# Design review: a nanobody against acyl-CoA thioesterase

The target is an acyl-CoA thioesterase from Alphaproteobacteria.

Target sequence: MSEAPVAQFWFAATALPEHIDELGHVNNKVYVAWAEEAGVRHWRAFATPAEQAQYVWVAARFEMDFLRETKLGETLRVETWLGELRGAHFDRHVRILGADGKERARAKTTWALLDAVKRRPARVPIELAERFARTVC

Starting nanobody, numbered sequentially along the chain: QVQLQESGGGLVQSGGSLRLSCAASRNISSLSEMGWYRQAPGNQRELVASIFSVGTTEYVDSVKGRFTISRDIAENTVYLQMNSLNPEDTAVYYCKGPKFLFFNDPGYWGKGTQVTVSS

Here is the predicted structure of the unmutated complex.
Amino acid sequence: MSEAPVAQFWFAATALPEHIDELGHVNNKVYVAWAEEAGVRHWRAFATPAEQAQYVWVAARFEMDFLRETKLGETLRVETWLGELRGAHFDRHVRILGADGKERARAKTTWALLDAVKRRPARVPIELAERFARTVC
Amino acid sequence: QVQLQESGGGLVQSGGSLRLSCAASRNISSLSEMGWYRQAPGNQRELVASIFSVGTTEYVDSVKGRFTISRDIAENTVYLQMNSLNPEDTAVYYCKGPKFLFFNDPGYWGKGTQVTVSS
């Protein structure tokens, strides 16, 4: 078992009224949206403008555990880091923490890289692969 | 499945303001990404601004502090307030979304609205 890595990207979010279901808690779909946002924003911060224009990621598998409830007005920290590159696929990890430091949700997504212009599977560039080869422990 | 219609473009003098609207034919979700893109003649279409869950926005550097993206979920509408316009902002502006990457749904493009900024 590896230790949870230091987040490579994170942002703060607040549970807003439109996020809350009729039971007074954040709807599970909101955690999915926050996990998606983490990946999009990390990619845009991580990738050069050329890479962003050339490549797009396609989800092959998505897994999420819903661990603890979040109430209206709570502040959360959405953290993400990249896992191991396996051919043209890699994992992205997300954890969503409350102000108490406890996980509200945890996700793992497997992504495949496509050439956005040619719309074909792409070989991961060496420079990008080197970034993906790092594992933060 | 979703049709997007932009409006609010036009001709404006440098330093002026415009407000673009993007009306969606079906409910847009606060859980999706919506974005504004622009394309000037001879250039590729570029992202200008994105809005995620309520309160989270991103902007390309050239428009930070001048443009504001917002969304009215009840009216199924996304806005782009453009202030301090300069001729380099001249382009066709497109709305895109709702985007759901986990479902491999890149969203839909609007038809675009022309913005022309005269010197």

All structures and binding effects here are computed, and would need experiments to confirm them.

## CDR2 and the approach to target R44

Relative to the starting design, S50→Q/V54→T/E58→V is predicted to give a roughly equivalent binder. Binder V58 loses the salt bridge to target R44 and rests against R41, while binder Q50 hydrogen-bonds to R44. Binder T54 engages more than the valine does, packing against target A33 and W34 and hydrogen-bonding to H19 and E37. The gains and losses may cancel, and the starting design remains the current lead.

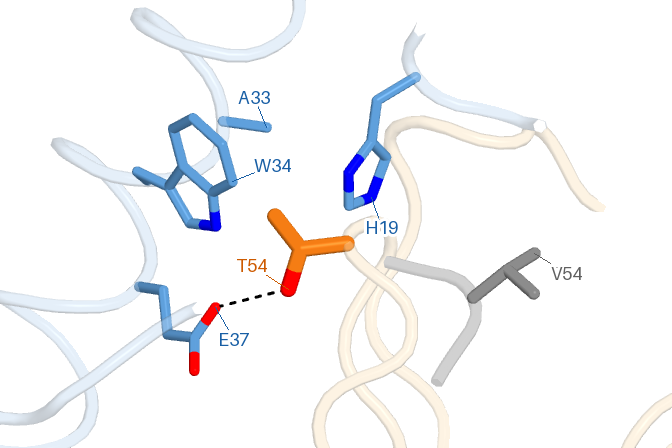
V54→T near target H19, A33, W34 and E37, with the old binder laid onto the new pose (old side chain gray, new orange, target residues blue). Throughout, dashed lines are the polar contacts of just the one model drawn; only those that persist from model to model count as bonds in the text.

The L31→D/K99→Q variant is predicted to bind more tightly than the current lead. Binder K99 in CDR3 holds a positive charge near target R44, whereas neutral Q99 only brushes V40. In CDR1, D31 keeps little of the leucine's packing against target K29. Binder Y37 also gains a hydrogen bond to target R44. Relief of charge repulsion is a plausible cause, though neither substitution is tested alone. Both carry forward.

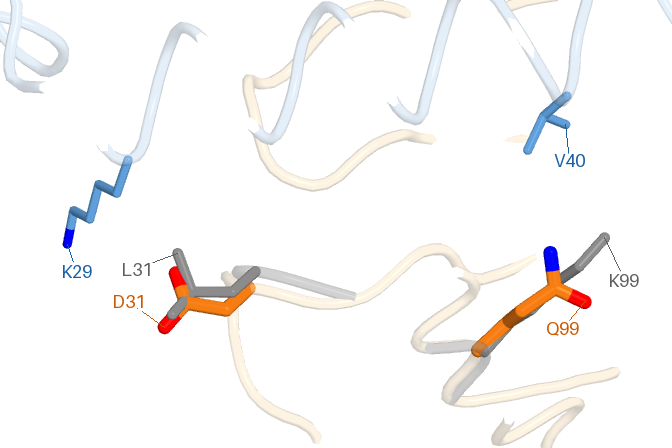
L31→D/K99→Q near target K29 and V40, with the old binder laid onto the new pose.

## CDR3 and the surface around target W111

The S50→G/F102→E/P106→L variant is expected to bind far less strongly. In the current lead, binder F102 lies against target V32, A35, E36, F62, T109 and W111, binder S50 hydrogen-bonds to target R44, and binder P106 has no stable contact. The variant cannot be placed reliably, so its contacts are unknown. Putting a charge into a largely nonpolar site could be costly, as could losing the serine's bond. The lead is unchanged.

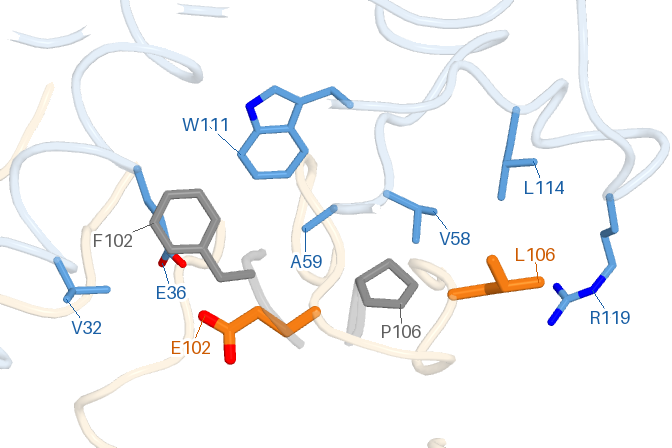
F102→E/P106→L with target V32, E36, V58, A59, W111, L114 and R119.

The modelled affinity conferred by L101→G/F102→L/N104→S exceeds that of the current lead. The pose shifts, and binder G101 exchanges the leucine's contacts with target E36, V40 and W111 for backbone-to-backbone hydrogen bonds with W57 and A59. Having no side chain may let glycine draw close to this strand. Binder L102 still touches target F62 and W111, while binder S104 gives up the asparagine's hold on target V58 and A59. Elsewhere, binder S53 hydrogen-bonds to target E36, and binder Q99 reaches target W43 and the Q52 backbone. All three substitutions join the lead.

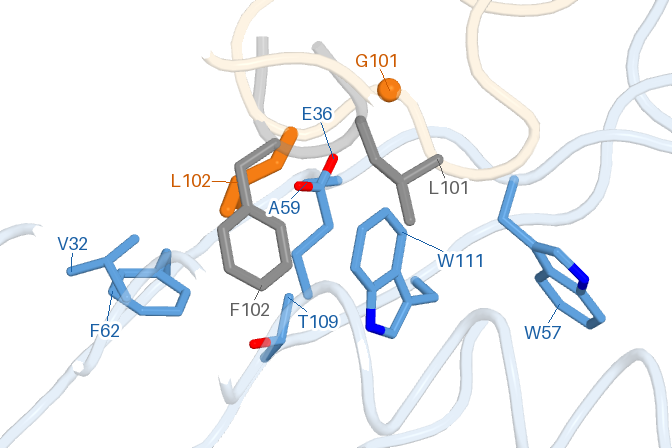
L101→G/F102→L with target V32, E36, W57, A59, F62, T109 and W111.

With D31→L/F100→P/D105→G, predicted binding goes down sharply. The lead's F100 nestles among target G39, V40, W43, W57 and W111, and proline keeps none of these contacts. Binder positions 31 and 105 touch the target lightly at most, before or after. The pose moves, and binder S50 and S53 lose their hydrogen bonds. Loss of the aromatic ring is the likeliest cause, and the variant is dropped.

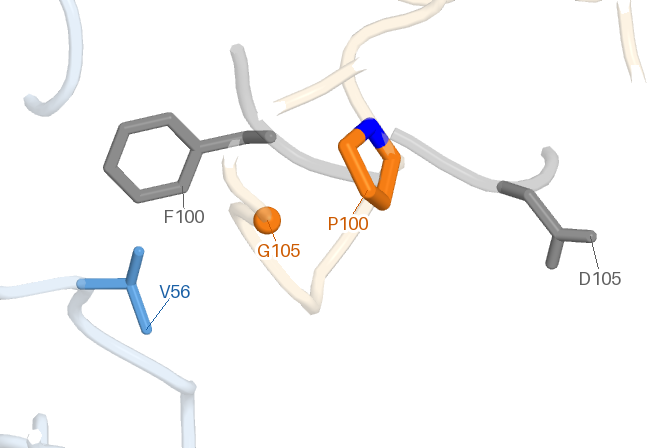
F100→P/D105→G near target V56, with the old binder laid onto the new pose.

Relative to the current lead, S32→A/F100→W makes the nanobody a poorer predicted binder. Binder A32 loses the serine's faint contact with target E36. In a shifted pose, binder W100 leaves the phenylalanine's pocket and merely grazes target E36, while binder Q99 loses target W43 and Q52. Tryptophan may be too bulky, which suggests that aromatic character alone is insufficient. Neither substitution is kept.

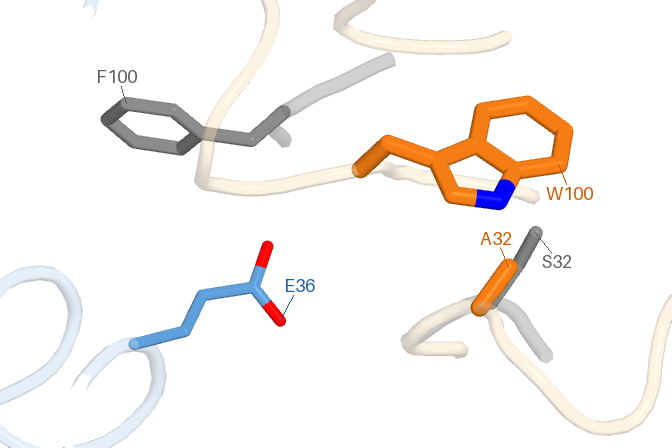
S32→A/F100→W near target E36, with the old binder laid onto the new pose.

## The flanks at target R44 and R119

The T56→H/E58→R/D105→G variant is computed to bind far less tightly than the current lead. The lead's T56 rests on target E37, its E58 forms a salt bridge with target R44, and its D105 skims target R119. No dependable pose emerges for the variant. Since the earlier variant containing E58→V holds level, repulsion from target R41 and R44 may matter more than the missing bridge. The lead stands.

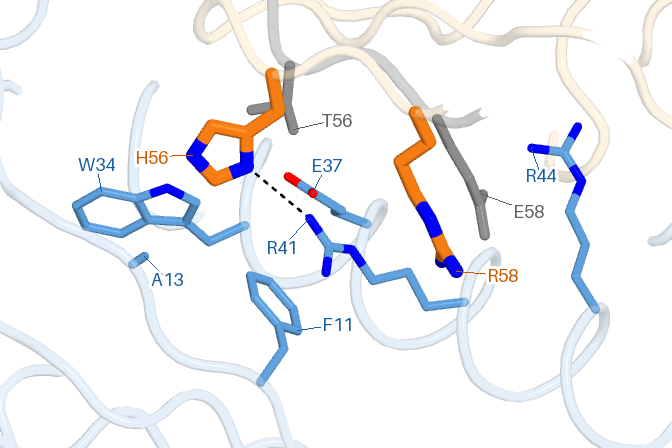
T56→H/E58→R with target F11, A13, W34, E37, R41 and R44.

The D31→R/L102→D/Y108→F variant is expected to bind more strongly. Where the tyrosine only grazes target R119, binder F108 packs against target L114, A116 and R119, perhaps because a ring without a hydroxyl suits that patch. Neighbouring binder W109 gains hydrogen bonds to target A53 and R119. Binder D102 abandons target F62 and W111 for light contact with V58 and A59, and binder R31 stays peripheral. The new packing offers a reasonable explanation, but credit cannot be divided. All three carry forward.

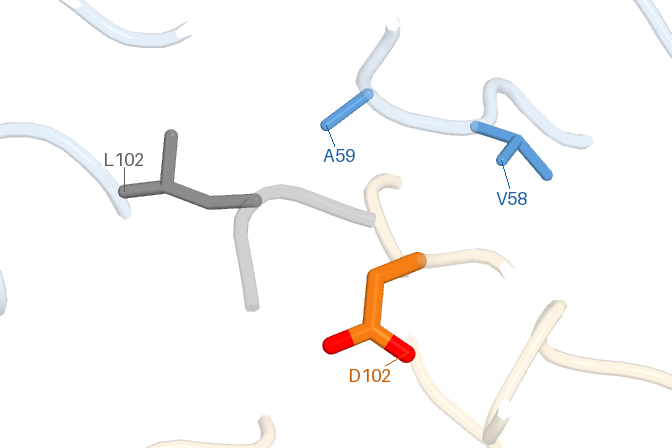
L102→D near target V58 and A59, with the old binder laid onto the new pose.

## The CDR3 loop and its CDR2 neighbours

The predicted affinity conferred by T56→S/D102→L trails that of the current lead. Binder S56 replaces packing against target E37 with a hydrogen bond, and binder L102 settles against target E36, F62 and W111. However, binder F108 loses target L114, and binder W109 loses its bond to target R119. Filling the site at one end of CDR3 may unseat the other end. The lead keeps T56 and D102.

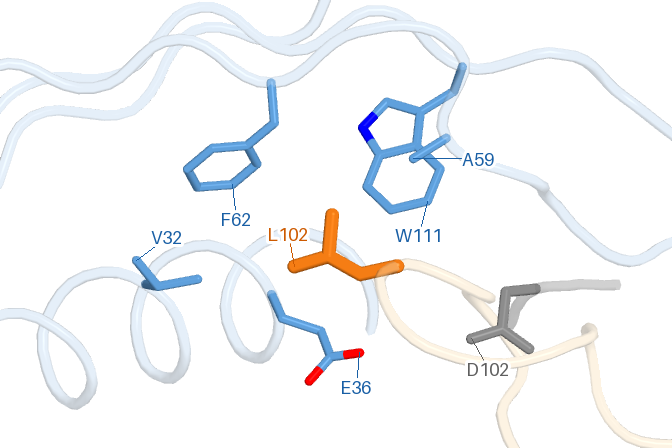
D102→L near target V32, E36, A59, F62 and W111, with the old binder laid onto the new pose.

With F100→P/D102→L/D105→G, computed binding falls steeply. Binder P100 vacates the pocket, which in this lead also includes target F90. Binder L102 finds no lasting contact, and binder G105 only skims target V56. As the pose shifts, binder E33, S50 and Q99 lose contacts too, consistent with F100 positioning much of the interface. The variant is set aside.

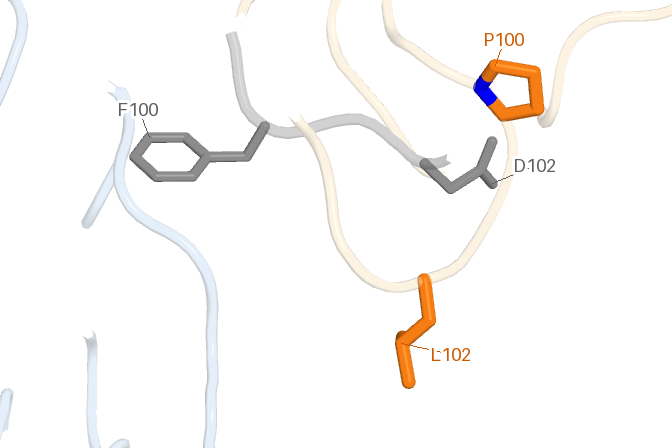
F100→P/D102→L, with the old binder laid onto the new pose and no target residue close enough to draw.

Relative to the current lead, F100→P/D105→G is predicted to make a much poorer binder. The variant has no reliable pose, and retaining binder D102 does not rescue it. The lead's D105 has no stable target contact, so suspicion falls on the proline, which removes the pocket-filling ring and constrains the backbone. The lead is retained.

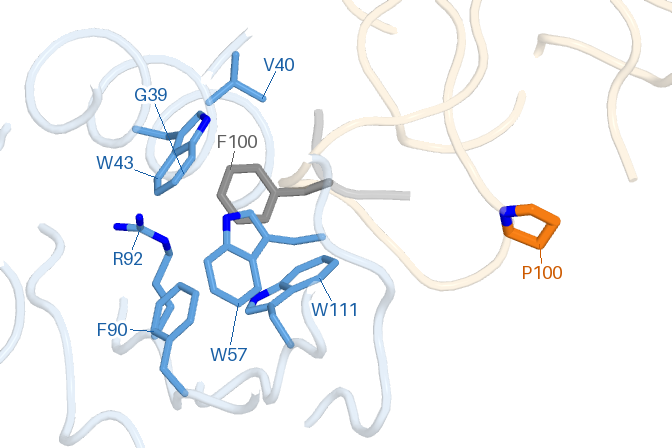
F100→P laid onto the earlier design's pose, with target G39, V40, W43, W57, F90, R92 and W111.

The T56→S/F100→P/D105→G variant is modelled to bind far less tightly than the current lead. Binder S56 hydrogen-bonds to target E37 and binder G105 brushes target W57, but the proline again makes no firm contact in a displaced pose. A polar bond in CDR2 apparently cannot replace the lost packing, and nothing carries forward.

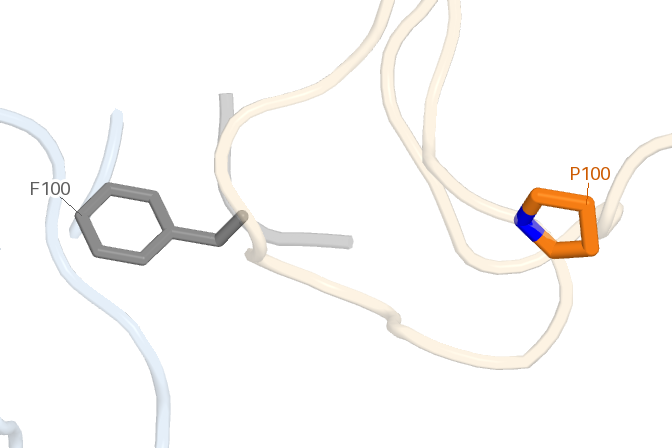
F100→P, with the old binder laid onto the new pose and no target residue within drawing range.

The T57→K/D102→L/D105→G variant is expected to bind less strongly. Binder positions 57 and 105 stay clear of the target before and after. Binder L102 gains packing against target V32, E36, F62 and W111, but CDR2 loses contacts with target H19 and E37 and its salt bridge to R44. Again, a local gain for leucine coincides with losses elsewhere. The lead stays.

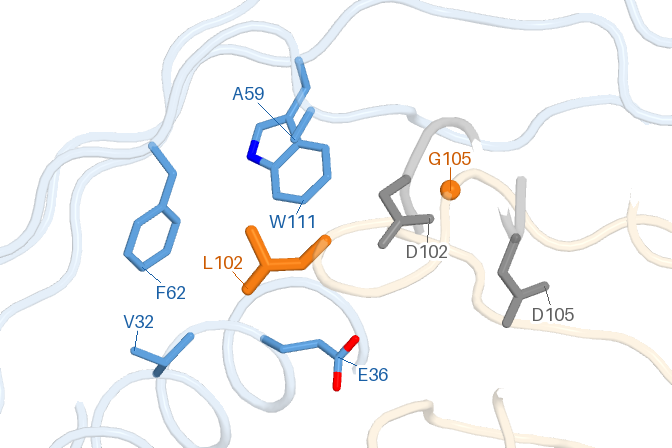
D102→L/D105→G near target V32, E36, A59, F62 and W111, with the old binder laid onto the new pose.

The computed affinity conferred by D102→L/D105→G/P106→G falls far below that of the current lead. The lead's P106 lightly touches target V56, V58 and L114, whereas none of the new residues holds a contact. Binder Q99 also loses target W43, Q52 and W57. Direct contacts at the substituted positions hardly explain so large a drop, though adjacent glycines may leave the loop too flexible. These substitutions are discarded.

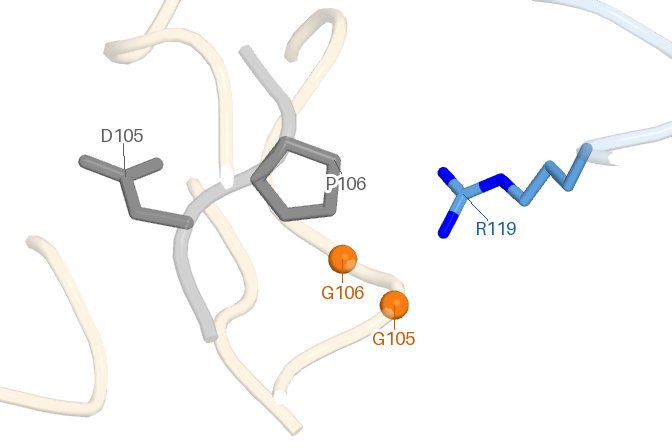
D105→G/P106→G near target R119, with the old binder laid onto the new pose.

With S53→Y/T56→S/F100→P, predicted binding drops greatly. Binder Y53 trades the serine's hydrogen bonds to target E36 for packing against A33, and binder S56 bonds to target E37. The pose shifts, leaving binder P100 just touching target V58. This loss occurs with binder D105 intact, which strengthens the case against proline without isolating it. The lead is unchanged.

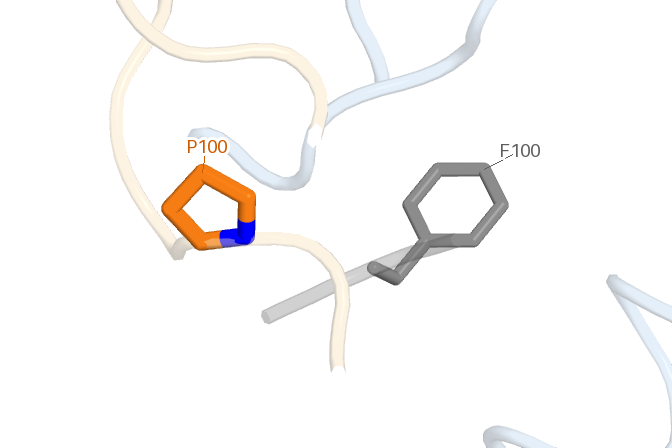
F100→P, with the old binder laid onto the new pose and no target residue near enough to show.

## The whole interface

The best design carries L31→R/K99→Q/L101→G/F102→D/N104→S/Y108→F. It is predicted to bind far better than the start, with moderate confidence in the modelled interface.

Final sequence: QVQLQESGGGLVQSGGSLRLSCAASRNISSRSEMGWYRQAPGNQRELVASIFSVGTTEYVDSVKGRFTISRDIAENTVYLQMNSLNPEDTAVYYCKGPQFGDFSDPGFWGKGTQVTVSS

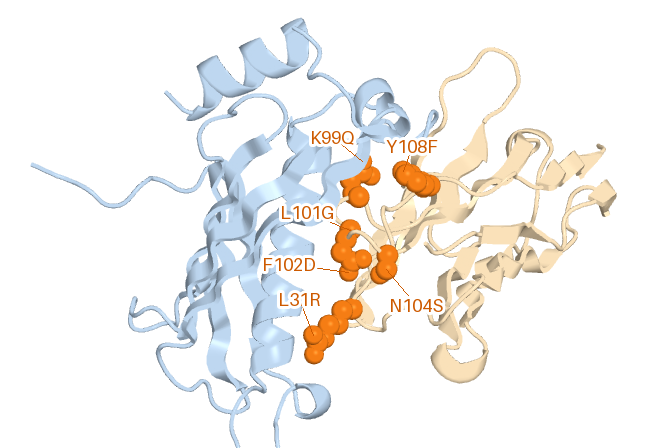
The final complex, with the target pale blue, the binder pale orange and side chains that differ from the start as orange spheres.

In the binder's CDR3, the predictions favor phenylalanine at 100, seated among target V40, W43, W57, F90 and W111. On either side, neutral Q99 and small G101 pair with the target's backbone at W57 and A59. Nonpolar F108 and framework W109 extend the binder's reach to target L114, A116, R119 and A53.

Along the target's helix, they favor acidic binder E33 and E58 and a hydrogen-bonding side chain at 50, all facing target R44. Small, polar binder S53 serves target E36, and aromatic binder F52 covers target E37, V40 and R41.

They disfavor positive charge near target R44, proline or tryptophan at binder position 100, and paired glycines at 105 and 106. Once binder F108 is present, variants restoring leucine at 102 fare worse, as does every variant containing D105→G. Each of these preferences is inferred from substitutions made in combination.